Student: A lone glutamate sits among the largely hydrophobic residues of this site on a SnoaL-like domain-containing protein from Actinomycetes.

The target's sequence is: MTLDPDAVVRRLQECFNTRQFDQADELHTPNFFSHALGTTGFDAGKSVWRSLVTQFPDIRVVAEDVLVDRDRVAVRSSVEGLPVADGGPSPMMIEIFRIDNGRIAENWAVGTGLPYSAETL

The starting nanobody, numbered sequentially rather than by an antibody scheme, is: QVQLVESGGGMVQPGGSLRLSCAASGFTLQYYDMSWVRRAPGKGPEWVSTIRANDGSINYADSVKGRFTISRDNAKNTLYLQMNSLKPEDTALYYCAAKLPQWGIFHWGQGTQVTVSS

How do they meet?

Tutor: All structures and binding outcomes here are computer predictions, not measurements. That glutamate, target E95, hydrogen-bonds to Q102 in the binder's CDR3 loop. Binder W103 lies against target F16, L52, I59, V61, V79 and M93, while Y31 in CDR1 meets target T39, A44 and V48.

Student: So if I introduce G104H, does binding go down?

Tutor: Yes, it is predicted to drop. This CDR3 glycine only grazes target residues 111 to 114. Histidine adds packing and hydrogen bonds to the backbone of target M92, T112 and G113, but binder P101 loses its backbone bond to target G111. Extra contacts need not mean a better fit.

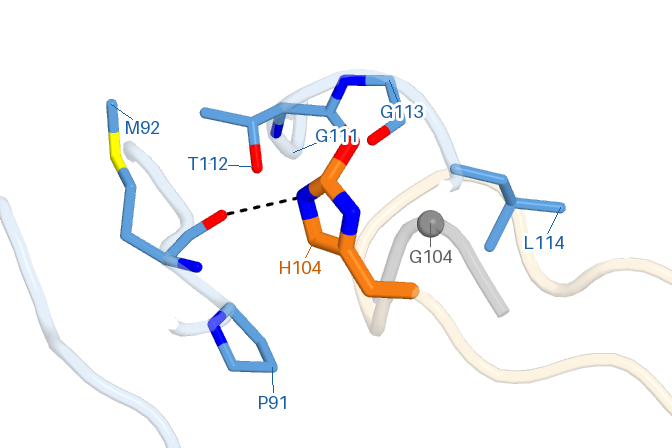
G104H near target P91, M92 and G111 to L114, with the old side chain gray, the new orange and target residues blue. These views use one predicted model apiece and draw its polar contacts as dashes; only those that persist from model to model count as bonds in the text.

Student: How's binding affected by G104R?

Tutor: Very negatively, in the prediction. No reliable bound arrangement emerges, perhaps because arginine is hard to accommodate beside the target loop that glycine skims.

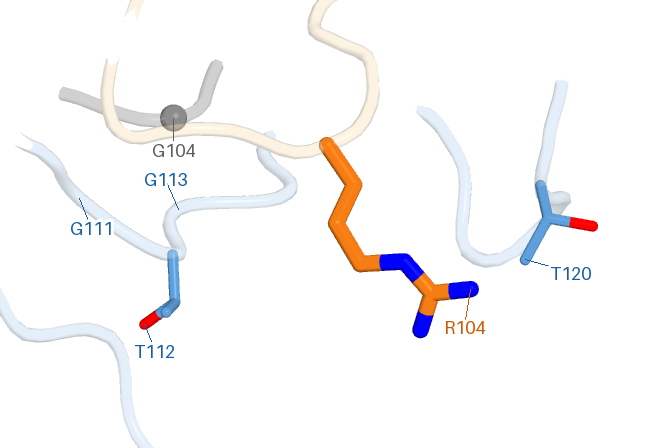
G104R overlaid on the baseline pose, near target G111, T112, G113 and T120.

Student: For the A97Y variant, which way does binding move?

Tutor: Sharply downward, as modelled. Binder A97, at the base of CDR3, has no steady target contact, and the variant cannot be placed with confidence. Tyrosine may disturb the loop's footing.

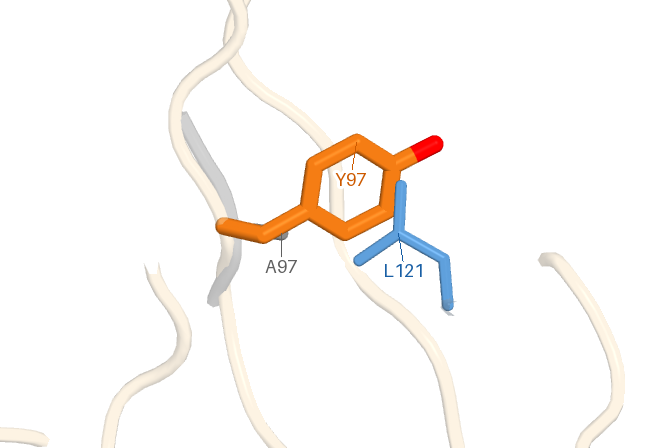
A97Y overlaid on the baseline pose, with target L121.

Student: Does binding survive A53V intact?

Tutor: Yes, and it is predicted to improve, so this becomes the baseline. Either residue at this CDR2 position just brushes target L37. Elsewhere, binder W103 gains target L82 and binder L100 loses target L52, among other shifts that offer no clear explanation.

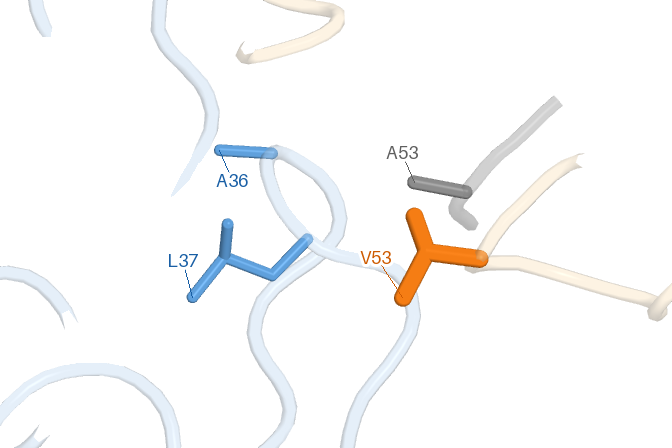
A53V beside target A36 and L37.

Student: Would Y31P/Y32H be considered affinity-maturing?

Tutor: No, it severely erodes predicted affinity. In the baseline, these CDR1 tyrosines rest on the target helix at A44, S47 and V48; the variant has no dependable pose. Lost packing or proline's backbone constraint could be responsible, but the two replacements cannot be separated.

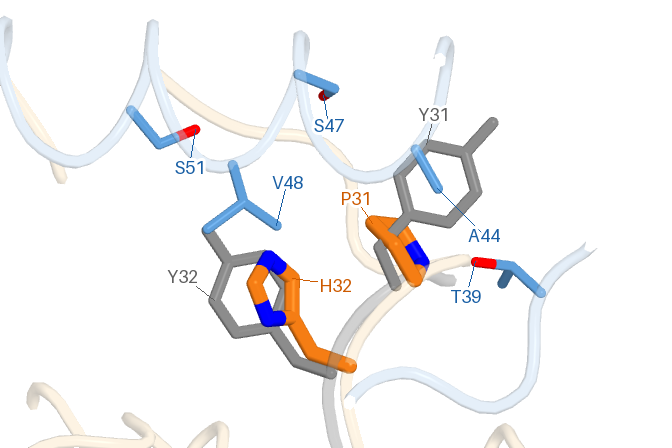
Y31P/Y32H overlaid on the baseline pose, near target A44, S47 and V48.

Student: What does P101V do to affinity?

Tutor: It raises predicted affinity and joins A53V in the baseline. Proline at this CDR3 position only grazes target A36, whereas valine forms a backbone hydrogen bond with target G111. Freedom from proline's ring may help the backbones align.

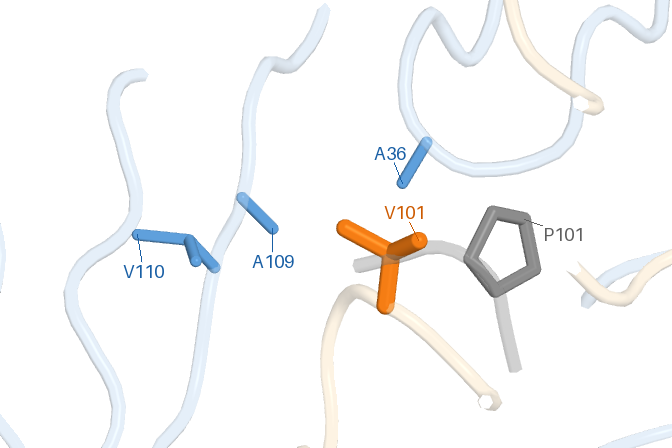
P101V near target A36, A109 and V110.

Student: If I introduce L100F, does binding go down?

Tutor: Yes, modelled binding drops steeply. Both side chains reach from CDR3 to target V48 and L52, but binder G26 loses its backbone hydrogen bond to target S51. The larger ring may fit poorly against that helix.

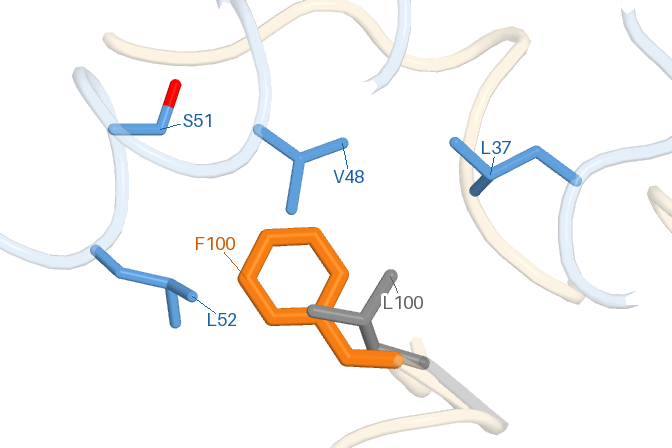
L100F among target L37, V48, S51 and L52.

Student: How's binding affected by Y31F/G104E?

Tutor: It isn't, really, in the prediction, so the baseline stays. Phenylalanine keeps tyrosine's contacts with target T39 and A44, and glutamate lies closer against target G111 to G113 than glycine does. Binder Y32 gains a hydrogen bond to target S51, while binder G26, V101 and W103 lose backbone bonds. Gains and losses may cancel.

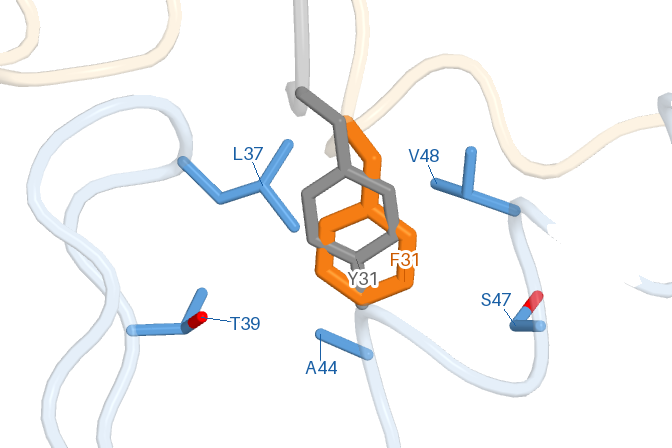
Y31F near target L37, T39, A44, S47 and V48.

Student: For Y31I/W103H, what is the direction of any change?

Tutor: Downward: computed binding deteriorates greatly, with no trustworthy pose. Both aromatic residues being replaced make broad contacts, and the smaller, more polar histidine probably suits tryptophan's hydrophobic pocket poorly, though neither replacement can be blamed alone.

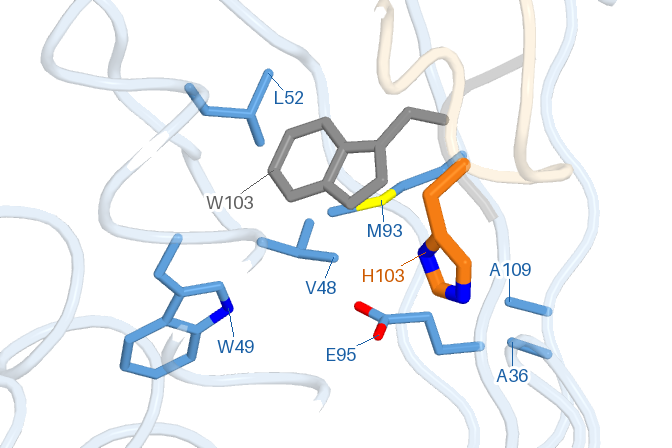
W103H with target W49, L52, M93 and E95.

Student: Does binding survive G26K intact?

Tutor: Yes, predicted binding is about the same, and the baseline is kept. In CDR1, glycine's backbone bond to target S51 gives way to a glancing contact, suggesting that this bond is dispensable.

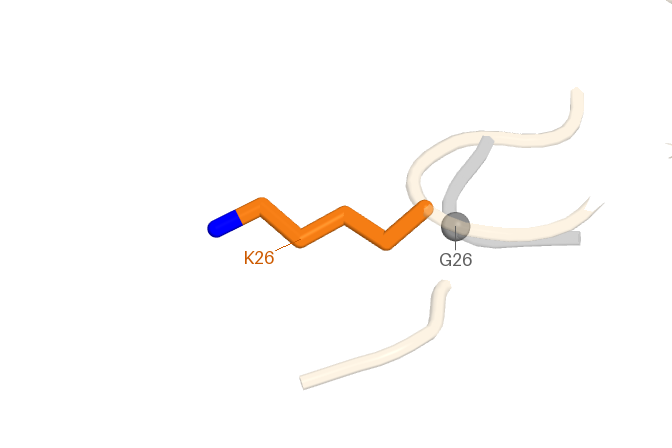
G26K, with no target residue close enough to be drawn.

Student: Would W103Q count as affinity-maturing?

Tutor: No, expected affinity falls heavily, and no convincing complex emerges. Tryptophan spans the pocket lined by target F16, L52, V79 and their neighbours. Glutamine is probably too small and polar to substitute.

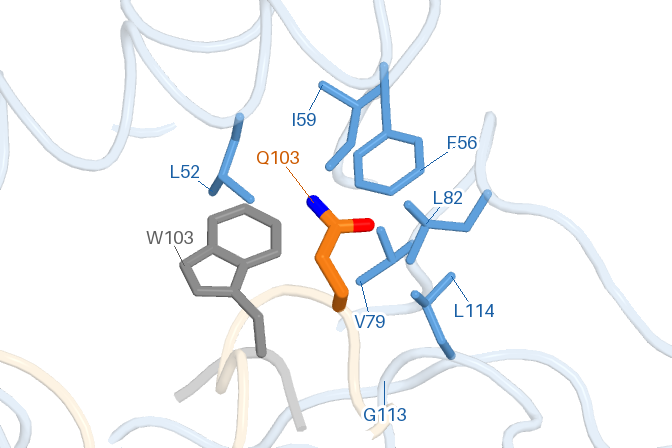
W103Q overlaid on the baseline pose, near target L52, F56, I59 and V79.

Student: What does Y31S do to affinity?

Tutor: It greatly reduces predicted affinity, leaving the binder's placement uncertain. Tyrosine covers target L37, T39, A44 and V48. Serine offers a hydroxyl without a ring, while the tolerated Y31F/G104E keeps a ring without a hydroxyl, so the ring seems to matter more.

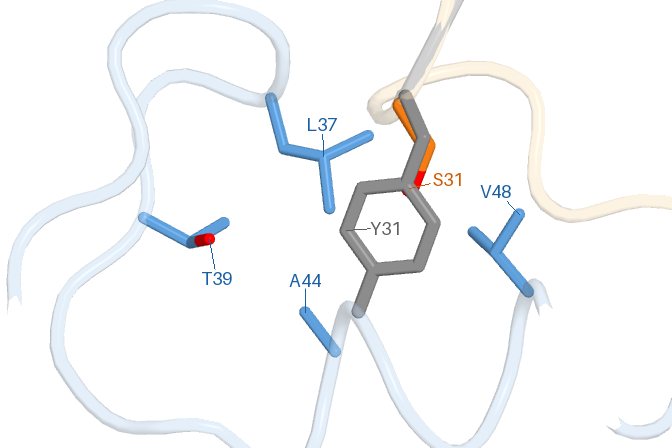
Y31S overlaid on the baseline pose, near target L37, T39, A44 and V48.

Student: So if I introduce Q102I, does binding go down?

Tutor: Yes, it drops in the model. Isoleucine touches target A36 and A109 but loses glutamine's hydrogen bond to target E95 and its backbone bond to G111. Binder W103 also loses its backbone bond. A carboxylate in such nonpolar surroundings probably favors a polar partner.

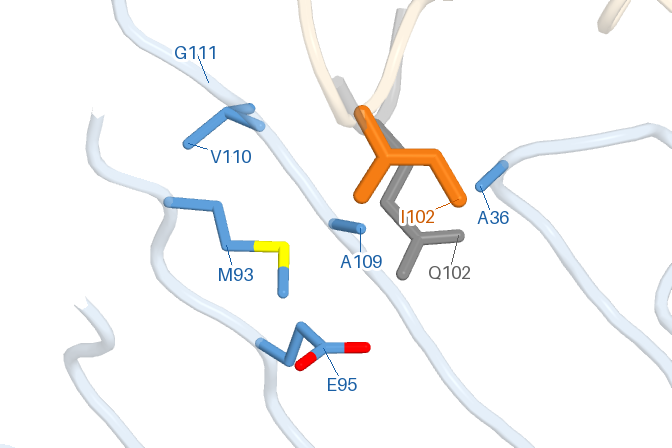
Q102I near target A36, E95, A109 and G111.

Student: How's binding affected by G104T?

Tutor: Very negatively, by prediction, with no credible pose. Threonine branches near the backbone and may hinder a loop shape that glycine allows beside target G111 to G113. Size alone cannot explain it, since glutamate is tolerated alongside Y31F.

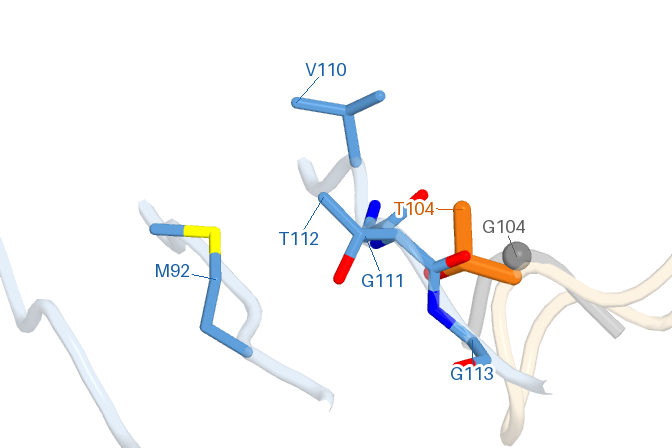
G104T overlaid on the baseline pose, near target M92 and V110 to G113.

Student: For V53A/N54S, which way does binding move?

Tutor: Upward: predicted binding improves, making this the baseline. Binder position 53 returns to alanine, trading packing against target L37 for light contact with A36 to G38. Serine, like asparagine, only skims the target's H35 to G38 loop. Smaller CDR2 residues may sit more comfortably together, but neither replacement is tested alone on this baseline.

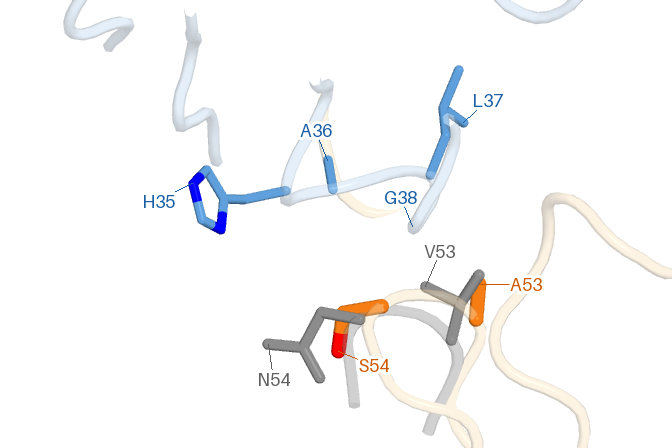
V53A/N54S beside target H35, A36, L37 and G38.

Student: Does binding survive V101F intact?

Tutor: No, it is predicted to weaken greatly. Phenylalanine reaches target A36 and A109 but loses valine's backbone bond to G111. Binder Q102 also loses its contacts with target M93, E95 and A109, suggesting that the ring displaces its neighbour.

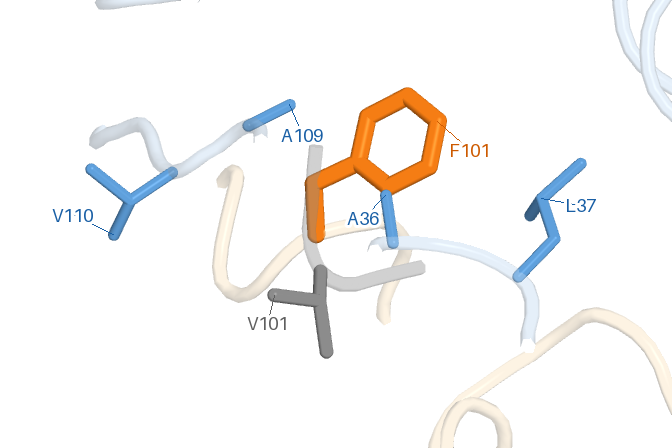
V101F near target A36, L37, A109 and V110.

Student: Would W103N/F106V be an affinity-maturing change?

Tutor: No, computed affinity erodes badly, and the pose is unresolved. Binder F106 only brushes target L114, whereas W103 fills the hydrophobic pocket. Given W103Q, losing tryptophan is the likelier cause, though F106V may contribute.

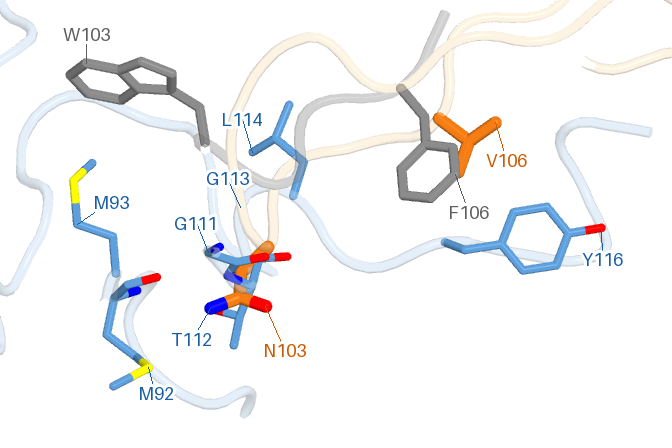
W103N/F106V overlaid on the baseline pose, near target M93, G113, L114 and Y116.

Student: Which design comes out best overall?

Tutor: The one carrying N54S/P101V, with a confidently modelled interface and far better predicted binding than the start: QVQLVESGGGMVQPGGSLRLSCAASGFTLQYYDMSWVRRAPGKGPEWVSTIRASDGSINYADSVKGRFTISRDNAKNTLYLQMNSLKPEDTALYYCAAKLVQWGIFHWGQGTQVTVSS

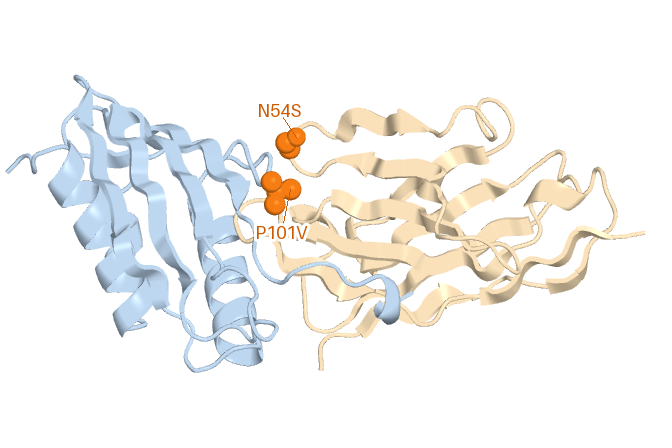
The whole final complex, with the target pale blue, the binder pale orange and the side chains changed by N54S/P101V as orange spheres.

Student: What does this target want from a binder?

Tutor: The predictions favor an interface built around CDR3: tryptophan at 103 for the hydrophobic pocket, glutamine at 102 to hydrogen-bond with target E95, and backbone pairing from binder residues 101 to 104 with target G111, G113 and L114. Leucine at 100, valine at 101 and glycine at 104 suit that arrangement. They also favor an aromatic ring at binder position 31 against the target helix, and the small alanine and serine pair at 53 and 54. They argue against aromatic bulk at 97, 100 or 101, smaller polar residues at 31 or 103, isoleucine at 102, and histidine, arginine or threonine at 104.